# Substitutions in a minibinder against a Penicillium CBM-cenC protein

The target is a CBM-cenC domain-containing protein from Penicillium.

Target sequence: MALSACNAVVNPSFESGVLFPWRASAVNVATVSNAASAYSGEYYLELQTAIDNGGNTISQSLENLKRGTKYDFSAEIQVPYAGAEYCFISVYMGRNATKGHIATKEVTDFGKWVSVTGSYTPRRSEDRLNILAACDFPDNSVTGRVYIDDVLFAPSGSCGSN

Starting binder: MKFTVEEFMKLVEKYDFNPKDVQRGWRIFRKFSEEDKQKVKKEFEKALAGENPAKKLEKILNEVEKYNLTPDEVVKLMAKYE

This is the structural model for those sequences.
């Protein structure tokens, strides 16, 4: 499903088969994959979390944002494997996860795609969208995997539904 | 009533916290009983009032994690920052 005309996010469903223009917070933690079933289309993003129950982030610099206009955010998220007590998903704009907060989700429903939704009114015409994922394991040397697909960030009411 | 992560984010959203400390905060807070969450929430705004709420939060989180504080101990710790 392509959300290109109203969607500020480029490569939102990863159907290009490559990560660009998304960037990860660490080397080798983000992979565009078709090894499992995507939410839509063929490809999705696999993001690895960090040791010590830490997180990693996938992010994209957005342009031509309408300052003062409310945008709706949505993404499909799956934690494919059990093992963590939960995974924490935080979506935010800029460097500040609270003032830039868009959406947050505690995922305990493993092996299923779940929607993460929120809204945000941009303060700048260019800014950085971030999706942070972290999972809480009893063994702090273990890392988690989070799948991401169908990322939307668009002015409220401007996109047709997917 | 269950205190969700979404309600936690509404509680903290007016502050200038980095994403790591928000994650740490939720990790600690989610384990408290719903009654204990209300005690901590009530003290939270008082503790973070004034200057440098991000630094206060970081110091509180460090102490809670270092000593594995109980909810009542967290309330007492927060009172020191008021």
């Amino acid at each position: 499903m392509a959300l290109s005309a109203c969607n500020a996010v480029v490569n939102p469903s990863f159907e290009s088969g490559v990560l660009f223009p998304w960037r990860a917070s660490a080397v080798n933690v983000a992979t565009v994959s078709n090894a499992a079933s995507a939410y839509s289309g063929e490809y999705y993003l696999e993001l690895q979390t960090a040791i010590d129950n830490g997180g990693n982030t996938i992010s994209q610099s957005l342009e031509n944002l309408k300052r003062g206009t409310k945008y709706d955010f949505s993404a499909e998220i799956q934690v494919p494997y059990a093992g963590a007590e939960y995974c924490f998903i935080s979506v935010y704009m800029g460097r500040n996860a609270t003032k830039g907060h868009i959406a947050t989700k505690e995922v305990t429903d493993f092996g299923k795609w779940v929607s993460v939704t929120g809204s945000y009114t941009p303060r700048r015409s260019e800014d950085r969208l971030n999706i942070l994922a972290a999972c809480d394991f009893p063994d702090n040397s273990v890392t988690g995997r989070v799948y991401i697909d169908d990322v939307l960030f668009a002015p409220s009411g401007s996109c047709g539904s997917n | 009533m269950k205190f969700t992560v979404e309600e936690f984010m509404k509680l903290v959203e007016k502050y200038d916290f980095n994403p790591k400390d928000v994650q740490r905060g939720w990790r600690i807070f989610r384990k408290f009983s719903e009654e204990d969450k209300q005690k901590v929430k009530k003290e939270f705004e008082k503790a973070l009032a004034g200057e440098n709420p991000a630094k206060k939060l970081e110091k509180i989180l460090n102490e809670v994690e270092k000593y594995n504080l109980t909810p009542d101990e967290v309330v007492k710790l927060m009172a020191k920052y008021e």

Every structure and outcome here is computed, and none is measured.

## The acidic strands and neighbouring loops

Design 1 makes R30L in binder helix 2, where Arg30 forms salt bridges with target Glu85 and Glu106 and rests against Tyr86. Should it bind worse than the incumbent, for now the starting binder?

Prediction: Yes, worse. No reliable binding pose emerges, probably because leucine cannot pair with the two carboxylates.

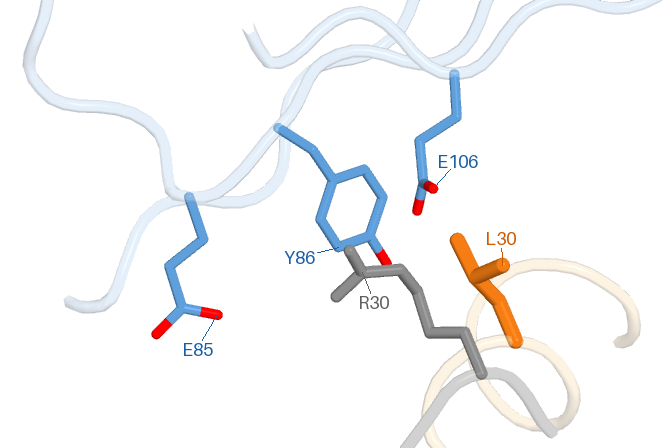
R30L beside target Glu85, Tyr86 and Glu106, with the old side chain gray, the new one orange and target residues blue. Here and below, any dashes link polar atoms that lie close in one sampled model; the text counts only contacts that most of the models share.

Design 2 combines E6Q, D16E and R30K. Binder Glu6 grazes target Thr104, binder Asp16 hydrogen-bonds to target Asn96 and touches Lys99, and binder Arg30 holds its salt bridges. Do these substitutions make a better binder?

Prediction: No, a worse one, with an uncertain pose. Keeping position 30 positive is not enough here, though no single substitution can be blamed.

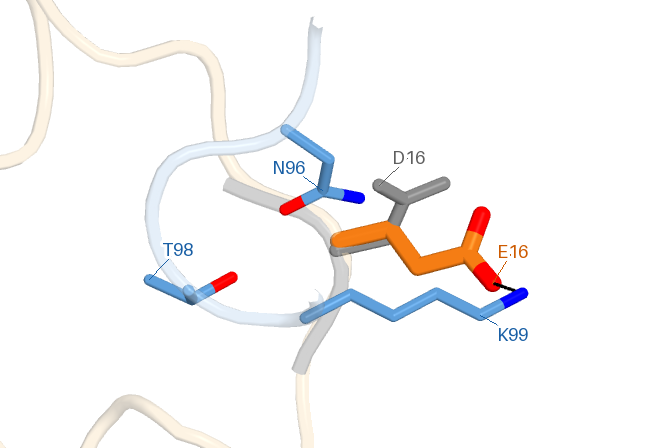
D16E near target Asn96, Thr98 and Lys99.

Design 3 combines E6L, F17L and R27I. Binder Glu6 skims target Thr104. Binder Phe17 lies against target Thr98 and hydrogen-bonds through its backbone to Ala97 and Thr98. Binder Arg27 hydrogen-bonds to the target's Asn53 backbone and touches Asp136. Would this be a step backward?

Prediction: Yes, binding worsens, and the pose is unresolved. Losing a positive charge near target Asp136 may contribute, but the effects cannot be separated.

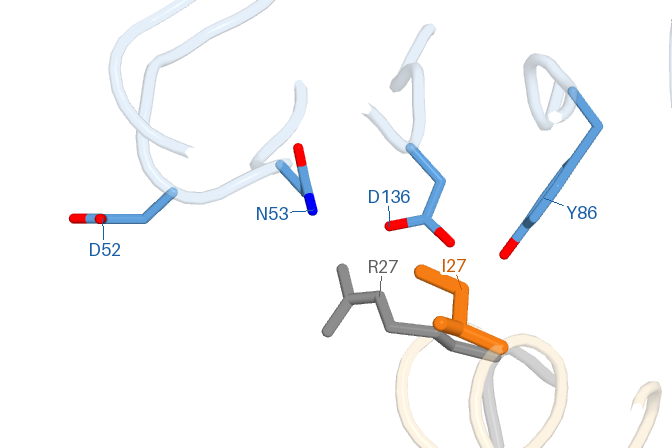
R27I, overlaid on the earlier pose, near target Asn53 and Asp136.

## The surface around target Leu132 and its borders

Design 4 makes K20F in helix 2, where binder Lys20 has no lasting target contact. Is it a worse binder than the incumbent?

Prediction: No, it binds better, and becomes the incumbent. Phe20 settles against target Gly55, Thr57 and Leu132, probably burying surface that lysine leaves exposed. Binder Arg27 and Arg30 also gain packing against target Asn53 and Glu106, respectively.

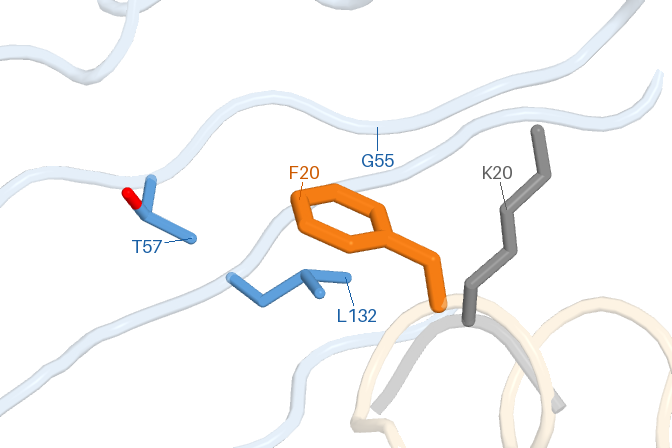
K20F beside target Gly55, Thr57 and Leu132.

Design 5 makes R30G, removing the binder side chain that meets target Glu85, Tyr86 and Glu106. What happens to binding?

Prediction: It likely falls sharply. No dependable pose remains, plausibly because glycine supplies neither charge nor packing and can loosen a helix.

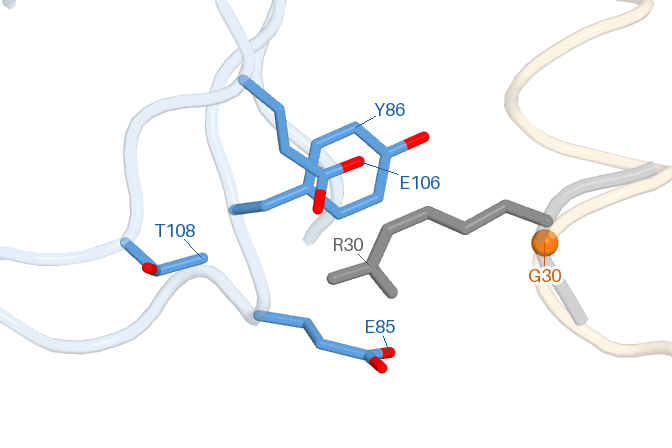
R30G, overlaid on the earlier pose, near target Glu85, Tyr86 and Glu106.

Design 6 makes V12Q in helix 1, where binder Val12 touches target Thr98. Does this tend to improve or spoil binding?

Prediction: It seems to do neither, and is not kept. Gln12 still touches target Thr98, suggesting room for a polar side chain. Binder Val5 gains contact with target Lys105, and binder Tyr15 a backbone hydrogen bond with target Lys99, without evident benefit.

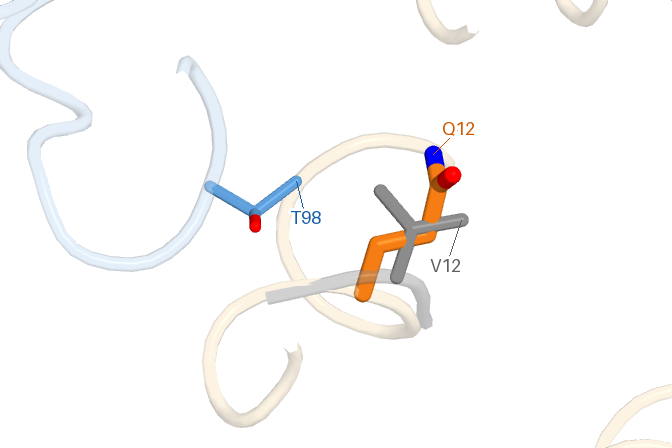
V12Q beside target Thr98.

Design 7 makes R27K, replacing the binder arginine that hydrogen-bonds to the target's Asn53 backbone and lies against Asn53 and Asp136. Should it bind worse than the incumbent?

Prediction: No, about the same, so arginine stays. Lys27 bonds to the target's Asp52 backbone instead; another long, positive hydrogen-bond donor apparently serves.

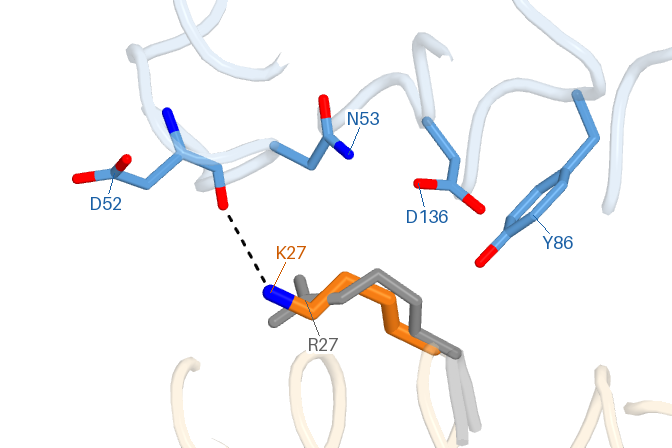
R27K near target Asp52, Asn53 and Asp136.

## The strand face around target Phe88

Design 8 makes V5R in helix 1, where binder Val5 nestles against target Phe88 and Thr104. Does this make a better binder?

Prediction: No, a far worse one, without a credible pose. A long, charged side chain probably fits poorly into this compact, largely nonpolar contact.

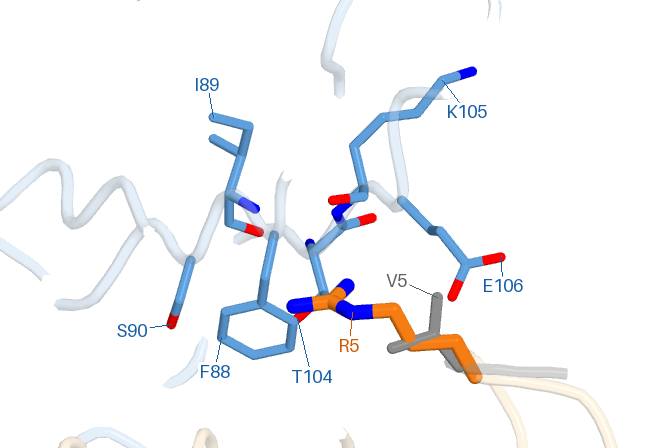
V5R, overlaid on the earlier pose, near target Phe88, Thr104 and Glu106.

Design 9 makes W26T in helix 2. Binder Trp26 lies against target Tyr86 and Phe88 and hydrogen-bonds to Glu106. Would this be a step backward?

Prediction: Yes, binding worsens greatly, and the pose becomes uncertain. Threonine is likely too short to cover the aromatic rings or reach the carboxylate.

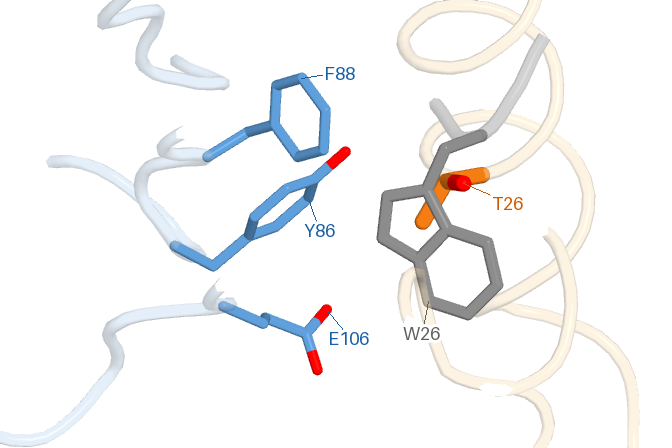
W26T beside target Tyr86, Phe88 and Glu106.

Design 10 combines K14R, F20V and Q23M. Binder Lys14, in a loop, brushes target Lys99, and binder Phe20 covers target Gly55, Thr57 and Leu132. Binder Gln23, in helix 2, hydrogen-bonds to the target's Asn53 backbone and touches Phe88, Leu132 and Ala134. Is this a worse binder than the incumbent?

Prediction: Yes, it binds worse. Arg14 remains marginal and Val20 makes no stable contact. Met23 keeps target Phe88 and Ala134 but lacks the hydrogen bond, and binder Arg30 loses packing against target Glu106. Positions 20 and 23 are plausible causes, though neither is isolated.

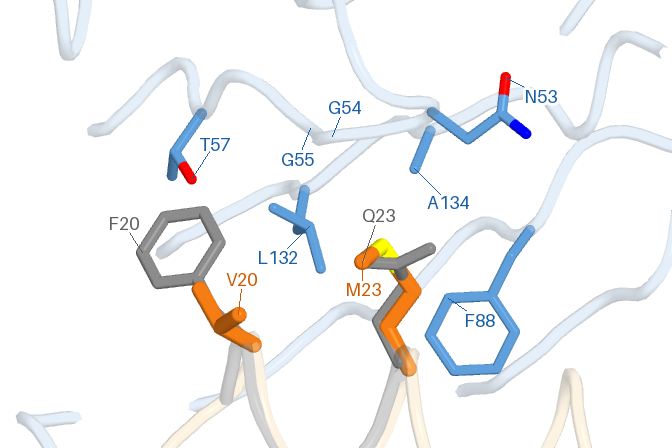
Q23M and F20V near target Asn53, Thr57, Phe88, Leu132 and Ala134.

Design 11 makes P19W early in helix 2, where binder Pro19 rests against target Tyr92 and Ala97. What happens to binding?

Prediction: It likely drops steeply. Trp19 reaches target Phe88, Ser90, Ala97 and Leu132, and binder Arg27 gains a salt bridge with target Asp136. However, binder Val12 and Phe17 lose packing against target Thr98, as does binder Phe20 against target Gly55. The bulky ring may pry its neighbours away.

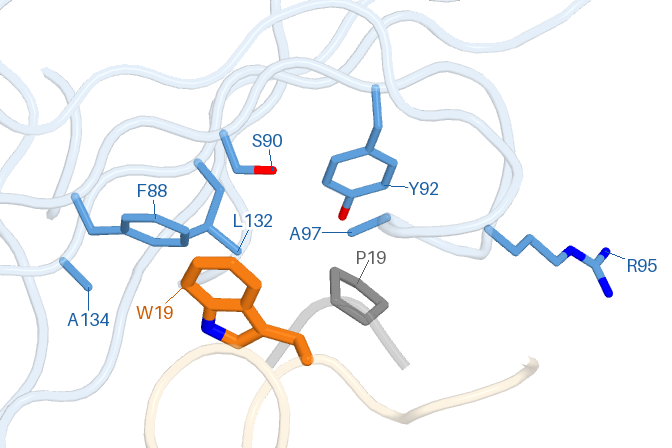
P19W among target Phe88, Ser90, Tyr92, Ala97 and Leu132.

## The polar rim: target Asn53, Asp136 and Glu85

Design 12 makes R27Y, replacing the binder arginine that meets target Asn53 and Asp136. Does this tend to improve or spoil binding?

Prediction: It tends to spoil it badly, leaving no trustworthy pose. Since lysine is tolerated, the site probably prefers a flexible, positive side chain to a neutral ring.

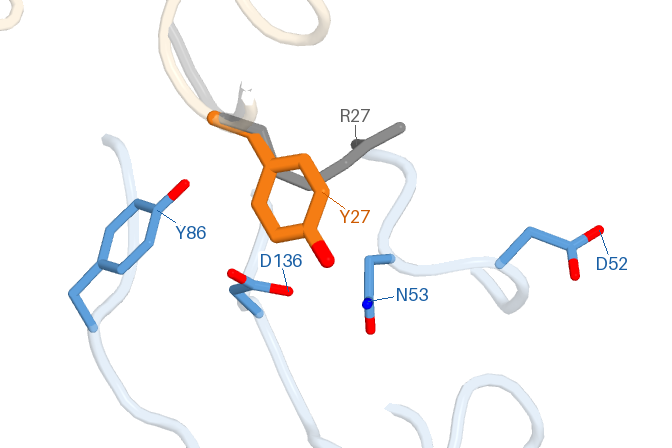
R27Y, overlaid on the earlier pose, near target Asn53, Tyr86 and Asp136.

Design 13 makes R30S at the binder's salt bridges to target Glu85 and Glu106. Should it bind worse than the incumbent?

Prediction: Yes, far worse, with no settled pose. A short hydroxyl side chain apparently cannot replace arginine's reach and charge.

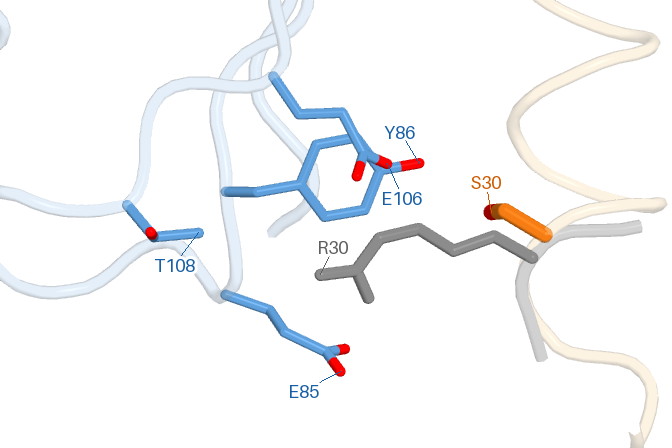
R30S near target Glu85, Tyr86 and Glu106.

Design 14 makes Q23G. Binder Gln23 links the target's Asn53 backbone with its Phe88, Leu132 and Ala134 patch. Does this make a better binder?

Prediction: No, a much worse one, and its placement is unreliable. Glycine likely forfeits both the hydrogen bond and the packing, and may weaken the middle of the helix.

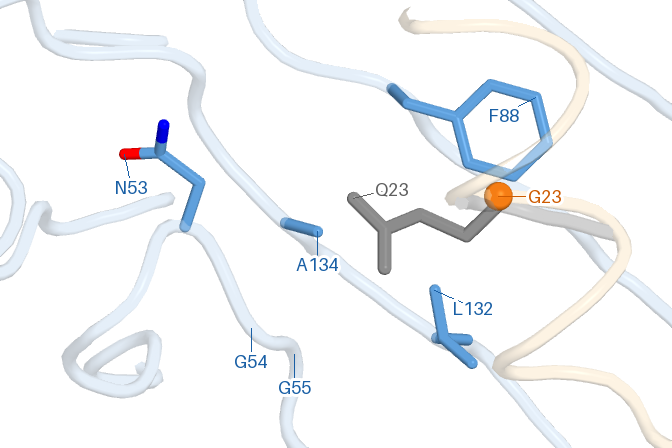
Q23G near target Asn53, Phe88, Leu132 and Ala134.

## The target loop from Arg95 to Lys99

Design 15 makes P19G, replacing the binder proline that sits against target Tyr92 and Ala97. Would this be a step backward?

Prediction: No, a large step forward, and P19G joins K20F in the incumbent. Gly19 only grazes target Tyr92, Ala97 and Leu132, so contacts do not explain the gain. Less bulk or a freer backbone may help the helix seat itself, which would fit the tryptophan result.

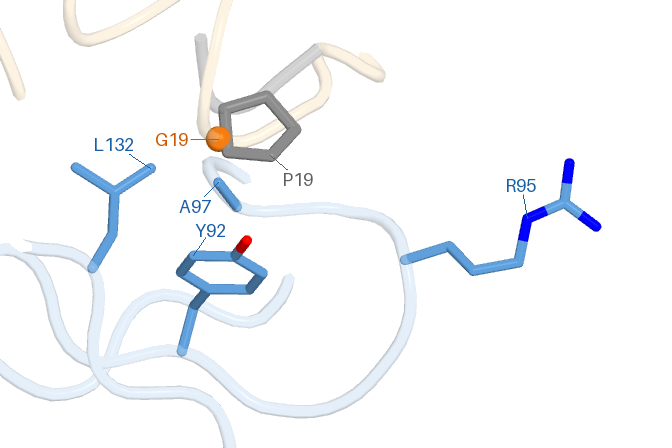
P19G near target Tyr92, Ala97 and Leu132.

Design 16 makes E13S in helix 1, where binder Glu13 lightly brushes target Thr98 and Lys99. Is it a worse binder than the incumbent?

Prediction: No, it binds about the same, and is not kept. Ser13 is equally peripheral, which probably explains the indifference.

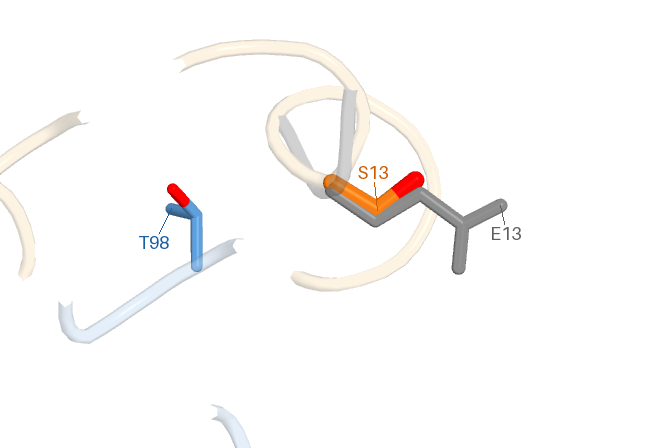
E13S near target Thr98.

Design 17 combines D16S, F17L and G19Y. Binder Asp16 hydrogen-bonds to target Asn96, binder Phe17 holds target Ala97 and Thr98, and binder Gly19 skims target Tyr92, Ala97 and Leu132. What happens to binding?

Prediction: It likely plummets, and no convincing pose appears. Tyr19 may crowd the site as tryptophan seems to, but the two loop substitutions could also contribute.

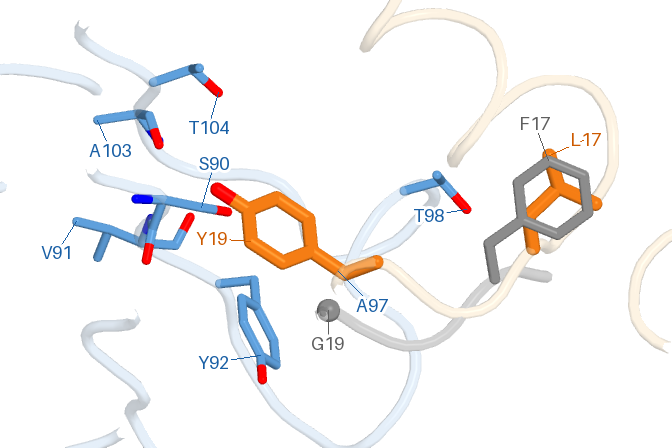
G19Y and F17L, overlaid on the earlier pose, near target Tyr92, Ala97 and Thr98.

Design 18 combines E13S, D16E and Y67H. Binder Glu13 hardly reaches target Thr98 and Lys99, binder Asp16 touches and hydrogen-bonds to target Asn96, and binder Tyr67, in helix 4, has no consistent target contact. Does this tend to improve or spoil binding?

Prediction: It tends to improve it, and all three are kept. Glu16 loses the hydrogen bond but lies against target Asn96 and Lys99, perhaps bringing its charge nearer the lysine. Ser13 stays peripheral and His67 gains no contact. E13S alone is neutral, so the gain could come from D16E, Y67H or the combination.

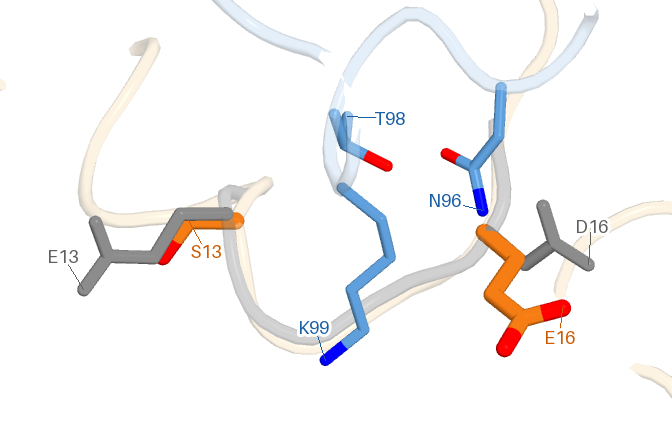
D16E and E13S near target Asn96, Thr98 and Lys99.

## The whole interface

The best design carries E13S, D16E, P19G, K20F and Y67H. Its interface is modelled with confidence, and it is predicted to bind far better than the starting binder.

Final sequence: MKFTVEEFMKLVSKYEFNGFDVQRGWRIFRKFSEEDKQKVKKEFEKALAGENPAKKLEKILNEVEKHNLTPDEVVKLMAKYE

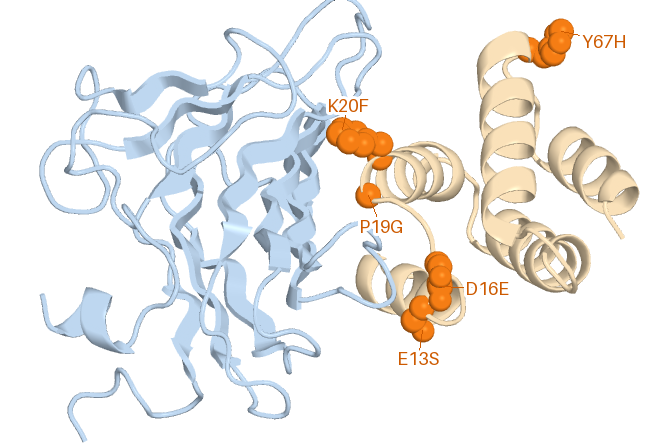
The final complex, with the target pale blue, the binder pale orange and side chains that differ from the start as orange spheres.

The predictions favor a binder that covers the target's exposed nonpolar strand surface, around Phe88 and Leu132. On the binder, that means a compact Val5, aromatic Phe20 and Trp26, and a Gln23 that both packs and hydrogen-bonds to the target's Asn53 backbone.

At the acidic rim they favor long, positive side chains: binder Arg30 for target Glu85 and Glu106, and arginine or lysine at position 27. In the final model, binder Lys31 also pairs with target Asp136.

Along the target's Asn96 to Lys99 loop, binder Tyr15 and Phe17 supply backbone hydrogen bonds, and glycine is preferred at position 19. Binder positions 12 and 13 tolerate the polar substitutions tried. The predictions argue against bulk at 19, arginine at 5, small side chains at 23 or 26, and losing the positive charge at 27 or 30.